The target is a putative dehydrogenase from Thermoprotei, possibly a single domain of the protein, and the binder is a nanobody.

Target sequence: MRIAVVGSRGFGTVHLAAMSRLRDEGLDIEYYTYSSSEQEARSLAERFGAAGYFTSYDEVLSSRVDAVDLVVSHDAHAIMAIRAFSAGKHVILEKPMTRTLEEAQAIVEAAERSASGS

Starting nanobody: QVQLQESGGGLVQPGGSLRLSCAASGSISGIEAMGWYRQAPGKQRELVAAILSNGRIYYADSVKGRFTISRDNAKNTVYLQMNSLKPEDTAVYYCTAHWSPDERLYWGQGTQVTVSS

The two are predicted to dock like this:
């Protein structure tokens, strides 16, 4: 499962830390960072051991990632989620930072199934 | 910078129709989606309809079959045709534009739609 964490500050780093912990606990994920600032995106990727980074949301949506974790404002979330669905991407709807490995795997599998939904 | 100018709100009886318009100006080449949100008193703002730059359209379940979003690319204007209006459609309607380069959501000033018997 390839996941882009879209959120450069605040709760975005909490989500990246959770992704790193779940990978270390055995979840089969590759996660990527995002920021419109390349320096920031790269720094986040190095800091959290991400597989790579993106500098635009269009790059994320045209890439091989399977899902996006949208750590954005409530209002922006809806439109960005619709753009992700239109590009055939899943949107992660639950916070992974508090999940057990088994529950996190179920969330990932559900995200793979939801790509066909609106 | 993107500027949005809304028009077309008003008072209408249940079952009536209204058409909202929103003209975009400024740095419009970066707009990847335009749409309409609404906020009723005491409720959270909700996305009602959106049209993406690739032409794909979204509707909230509560308005499907009654509302139609469309776009005139030559005028950089989106429209929301609202038919079979119900009292629960009463809200301030906000035009929005999602600007891709910084992922910013731009907002109009809002236009009141009131559906009252």
């Amino acid at each position: 499962m390839r996941i882009a964490v879209v959120g450069s500050r605040g709760f975005g780093t909490v989500h990246l830390a959770a992704m790193s912990r779940l990978r270390d606990e055995g979840l089969d994920i590759e996660y990527y960072t995002y920021s419109s600032s390349e320096q920031e995106a790269r720094s986040l990727a190095e800091r959290f051991g991400a597989a790579g980074y993106f500098t635009s949301y269009d790059e994320v949506l045209s890439s091989r990632v399977d899902a996006v974790d949208l750590v954005v404002s409530h209002d922006a979330h809806a439109i960005m989620a619709i753009r992700a669905f239109s590009a055939g991407k899943h949107v992660i709807l639950e916070k992974p930072m508090t999940r057990t490995l088994e529950e996190a795997q179920a969330i990932v599998e559900a995200a793979e199934r939801s790509a066909s939904g609106s | 910078q993107v500027q949005l100018q809304e028009s077309g709100g008003g008072l209408v009886q249940p079952g009536g129709s209204l058409r909202l318009s929103c003209a975009a100006s400024g740095s419009i080449s970066g707009i990847e989606a335009m749409g309409w949100y609404r906020q009723a008193p005491g409720k959270q703002r909700e996305l009602v309809a959106a049209i993406l730059s690739n032409g794909r359209i979204y509707y909230a379940d509560s308005v499907k079959g009654r509302f139609t979003i469309s776009r005139d690319n030559a005028k950089n204007t989106v429209y929301l045709q609202m038919n079979s209006l119900k009292p629960e459609d009463t809200a301030v309607y906000y035009c929005t534009a999602h600007w891709s380069p910084d992922e910013r959501l731009y907002w109009g000033q809002g236009t009141q739609v009131t559906v009252s018997s």

Residues are numbered sequentially along each chain, not by an antibody scheme. The site centers on a helical stretch of the target from H74 to S86, with Y57, D58 and nearby strands and loops alongside. All structures and binding effects here come from computation, not experiment. Each trial mutates the baseline, the best nanobody so far, and is compared with it.

Trial 1 changes I to T at position 28, S to G at position 100 and P to K at position 101. The variant is predicted to bind far more readily. In CDR3, S100 hydrogen-bonds to target D58, while P101 only grazes the target. Afterward, the G100 backbone bonds to target D58 and R83, and the K101 backbone to target Y34 and Y57. Glycine's flexibility and the backbone NH that proline lacks may allow this pairing, although no mutation is tested alone. Binder E103 loses its salt bridge to target R83, and position 28 in CDR1 makes no lasting contact either way. This variant becomes the baseline.

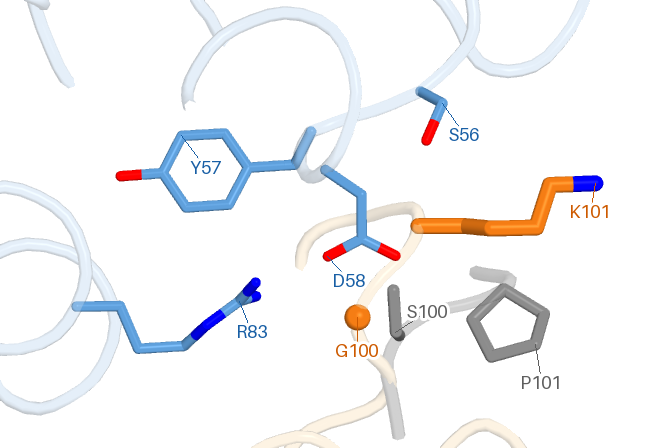
S to G at position 100 and P to K at position 101 near target S56, Y57, D58 and R83, with old side chains gray, new ones orange and target residues blue. The close-ups each come from a single predicted structure, whose polar contacts are dashed; only those that persist from model to model count as bonds in the text.

Trial 2 changes K to D at position 101, D to R at position 102 and L to F at position 105. In the model, this seems to hurt greatly. Position 101 loses its backbone bonds, R102 settles against target M80, and F105 trades target D75 for I79. The new contacts apparently cannot replace the lost pairing, and the baseline stays.

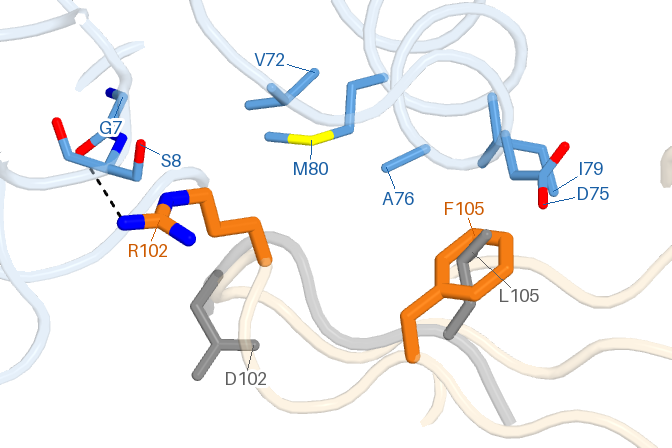
D to R at position 102 and L to F at position 105, near target D75, A76, I79 and M80.

Trial 3 changes E to F at position 103, which is predicted to reduce affinity sharply. The ring keeps the glutamate's contacts with target V72 and M80 and adds V6, G7 and Y34. More contact is not necessarily better: this spot may prefer a smaller or acidic side chain. The mutation is dropped.

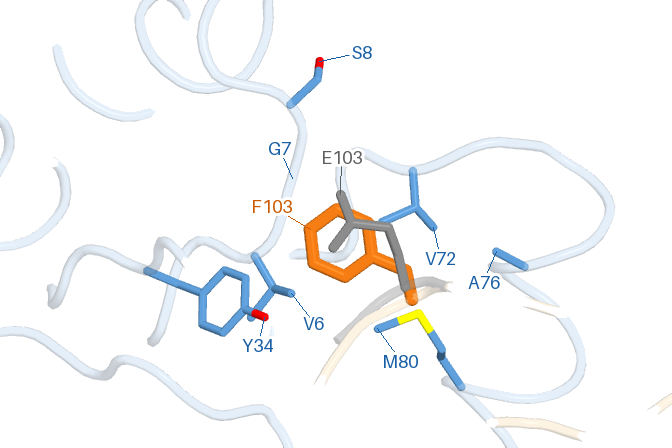
E to F at position 103, among target V6, G7, Y34, V72 and M80.

Trial 4 changes R to E at position 104, predicted to be detrimental to binding. The arginine has no lasting contact, and the glutamate merely brushes target A76. The cost may be indirect, since the loop's bonds rearrange and G100 loses its link to target R83. The baseline is unchanged.

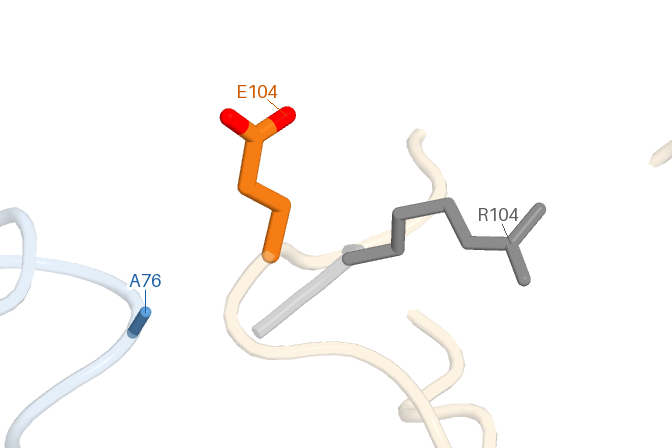
R to E at position 104, beside target A76.

Trial 5 changes D to E at position 102, and the computed consequence is much weaker binding. Both acids touch the target only lightly, so their contacts explain little. The extra methylene may disturb the loop's seating: binder G100 loses its bond to target R83, and framework Q44 and R45 let go of target H74. Aspartate stays.

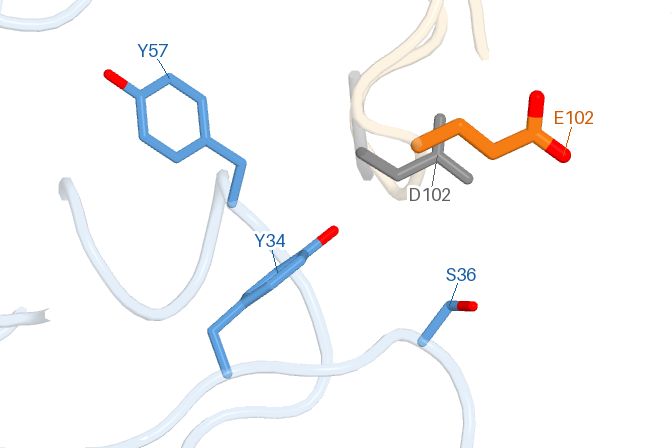
D to E at position 102, near target Y34, S36 and Y57.

Trial 6 changes L to D at position 52, G to P at position 100 and L to F at position 105. The variant is expected to bind far less readily, and no reliable bound arrangement emerges. In the baseline, L52 of CDR2 lies against target I82 and R83, a poor place for a short acid to replace a hydrophobic group. Proline could also restrict the backbone pairing at position 100. Blame cannot be divided, and nothing is kept.

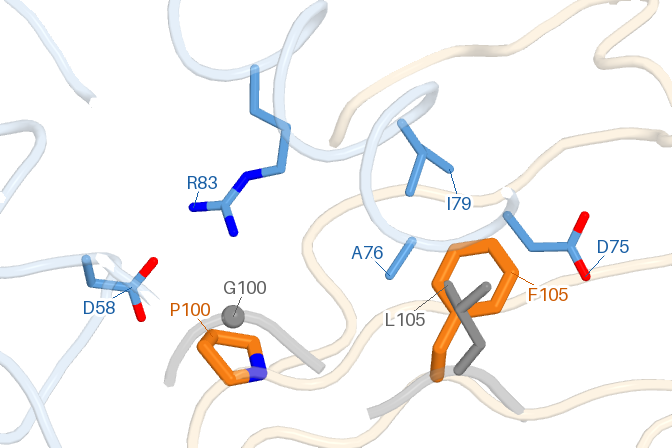
G to P at position 100 and L to F at position 105, overlaid on the baseline pose near target D58, D75, A76, I79 and R83.

Trial 7 changes N to S at position 54, W to Y at position 99 and E to D at position 103. By prediction, the combination helps. S54 gives up a hydrogen bond to target S86, and Y99 loses a faint touch on target R83. D103 keeps target M80 and exchanges V72 for Y34, while binder Y37 and L47 gain contact with target I79. The shorter acid may seat the loop better, but the credit belongs to the set, which becomes the baseline.

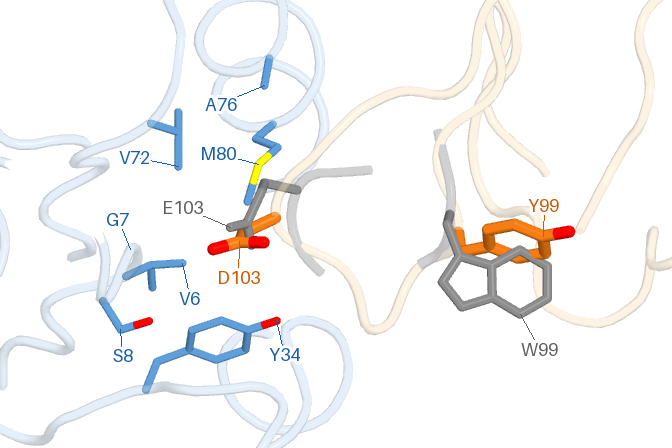
E to D at position 103 and W to Y at position 99, with target Y34, V72 and M80.

Trial 8 changes L to S at position 52, which is predicted to lower affinity severely and leaves no dependable pose. Serine is probably too small and polar to cover target I82 and the aliphatic part of R83. Together with the aspartate variant, this suggests a need for hydrophobic bulk, and leucine stays.

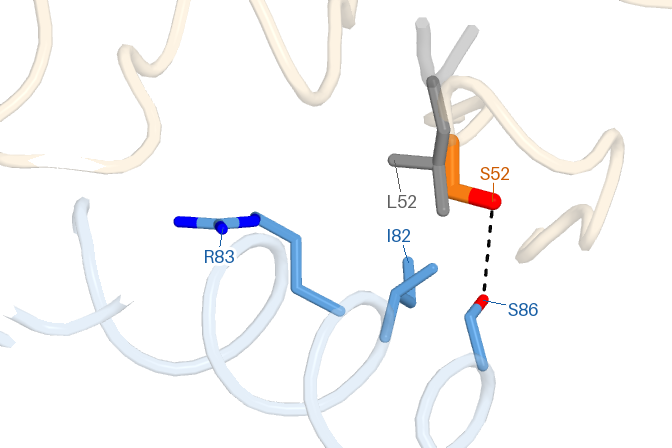
L to S at position 52, near target I82, R83 and S86.

Trial 9 changes K to D at position 101, predicted to be about neutral for binding. Aspartate retains the backbone bonds to target Y34 and Y57 and the contact with S56. Tolerating a charge reversal suggests that the main chain does the work here. It also points toward the other mutations in trial 2, though that baseline differed. Lysine is retained.

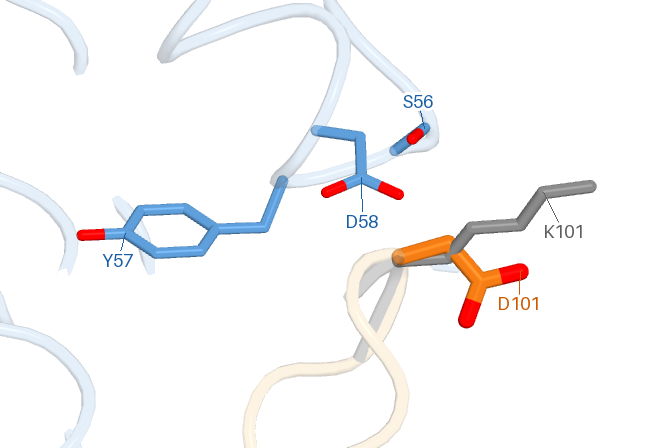
K to D at position 101, beside target S56, Y57 and D58.

Trial 10 again changes R to E at position 104, and the predicted consequence is stronger binding. The arginine skims target A76, while the glutamate makes no lasting contact, so contacts do not explain the gain. Unlike in trial 4, the surrounding bonds survive, suggesting that the effect depends on the rest of the binder. E104 joins the baseline.

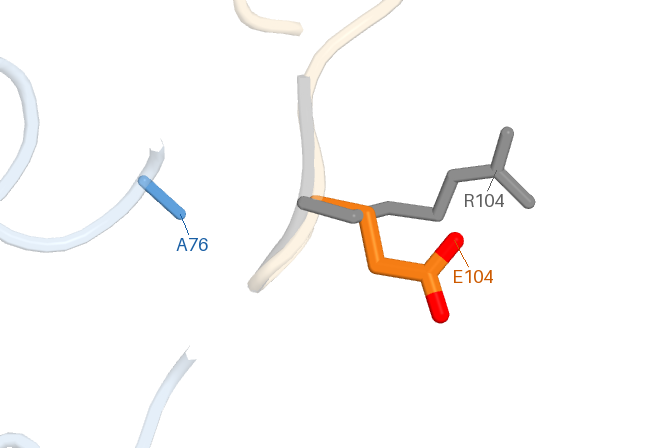
R to E at position 104, shown with target A76.

Trial 11 changes H to E at position 98, G to Y at position 100 and D to I at position 103. The variant is modelled as binding far less readily, with no trustworthy pose. Baseline H98 nestles among target Y57, I79, M80 and R83, where an acid may be costly to bury. Tyrosine could crowd the backbone pairing, and isoleucine removes the acid beside target Y34 and M80. All are discarded.

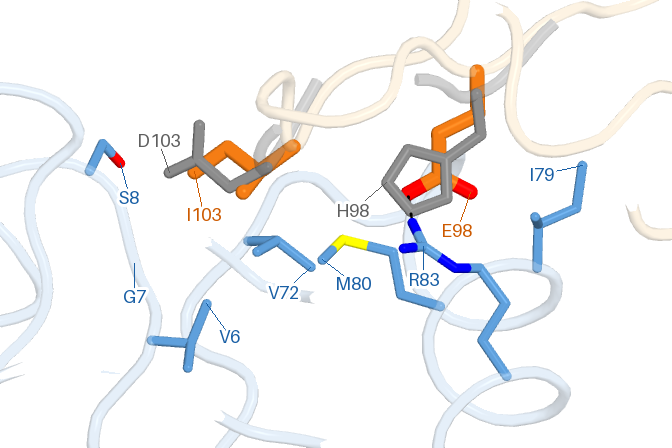
H to E at position 98 and D to I at position 103, near target V72, I79, M80 and R83.

Trial 12 changes R to S at position 56, D to N at position 102 and L to D at position 105. These seem to hurt predicted binding badly, and the variant cannot be placed reliably. Baseline R56 hydrogen-bonds to target S86, which serine may not reach. L105 covers target D75, A76 and I79, so aspartate would trade nonpolar contact for likely repulsion from D75. The baseline holds.

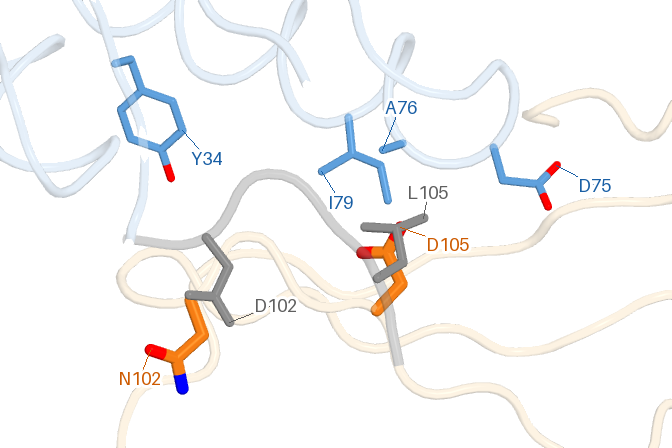
D to N at position 102 and L to D at position 105, near target Y34, D75, A76 and I79.

Trial 13 changes Y to I at position 58, D to R at position 102 and L to F at position 105. Affinity is predicted to fall steeply, without a credible pose. Isoleucine removes the binder ring that rests on target I82. The other mutations also appeared together in trial 2, so the tyrosine's own importance remains uncertain. None is adopted.

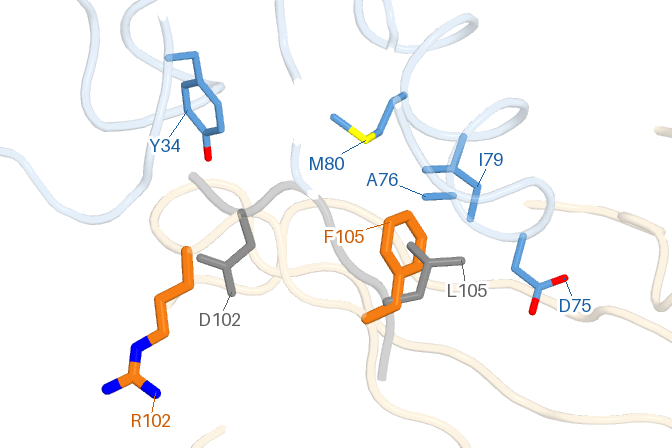
D to R at position 102 and L to F at position 105, with target Y34, D75, A76, I79 and M80.

Trial 14 changes R to N at position 56, K to T at position 101 and D to Y at position 103, predicted to be highly detrimental. N56 loses the hydrogen bond to target S86, and T101 keeps only the bond to target Y34. Y103 leaves target M80 for G7, S8 and V72, while binder G100 releases target R83. As in trial 3, a ring at position 103 may fit poorly, though here it is not isolated. The baseline stays.

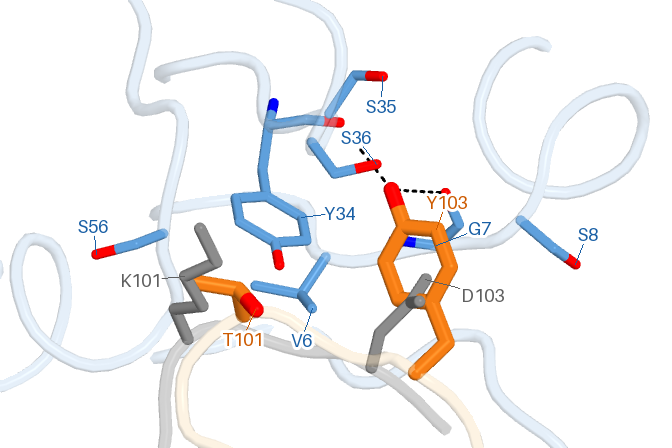
K to T at position 101 and D to Y at position 103, near target G7, S8, Y34 and S56.

Trial 15 changes H to W at position 98. The computed consequence is greatly weakened binding, with no well-defined pose. The space among target Y57, I79, M80 and R83 seems to fit histidine closely and may have no room for an indole. Histidine is kept.

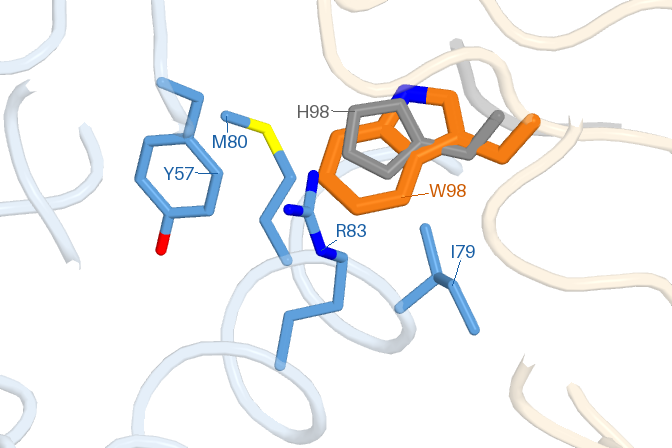
H to W at position 98, among target Y57, I79, M80 and R83.

Trial 16 changes H to R at position 98, K to S at position 101 and D to G at position 102. The variant is expected to bind far less readily, and its placement is uncertain. Arginine would put a long cation beside target R83, while serine and glycine may loosen the loop that pairs with target Y57. The causes cannot be separated, and the baseline stands.

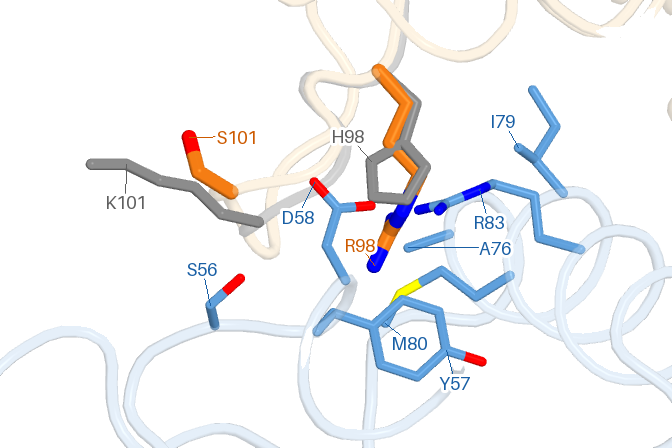
H to R at position 98 and K to S at position 101, overlaid on the baseline pose near target S56, Y57, I79, M80 and R83.

The best design comes from trial 10 and carries T28, S54, Y99, G100, K101, D103 and E104. It is predicted to bind far better than the start, with a confidently modelled interface.

Final nanobody: QVQLQESGGGLVQPGGSLRLSCAASGSTSGIEAMGWYRQAPGKQRELVAAILSSGRIYYADSVKGRFTISRDNAKNTVYLQMNSLKPEDTAVYYCTAHYGKDDELYWGQGTQVTVSS

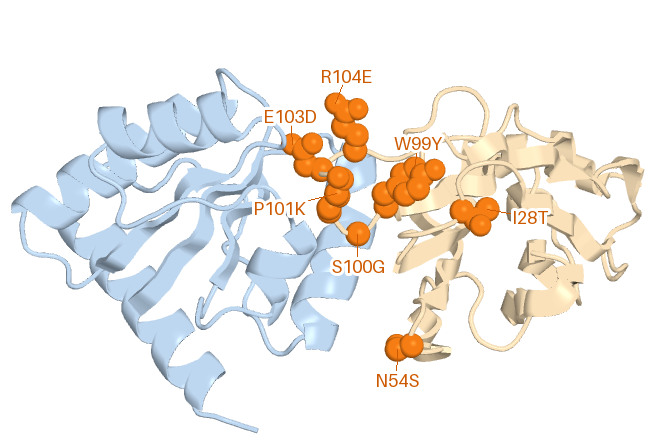
The final complex, with the target pale blue, the binder pale orange and side chains that differ from the start as orange spheres.

For this target, the predictions favor a CDR3 whose backbone can pair with target Y57 and D58, using glycine at position 100 and either lysine or aspartate at 101. They favor a compact histidine at 98, aspartates at 102 and 103, and, in this loop, glutamate at 104. Hydrophobic L52 covers target I82 and R83, with weaker evidence for keeping binder R56, Y58 and L105. Framework Y37, Q44, R45, L47 and W107, never mutated here, hold the target between H74 and I79, including a salt bridge from R45 to D75. The predictions argue against large rings at 98 or 103, small polar residues at 52, and even a slightly longer acid at 102.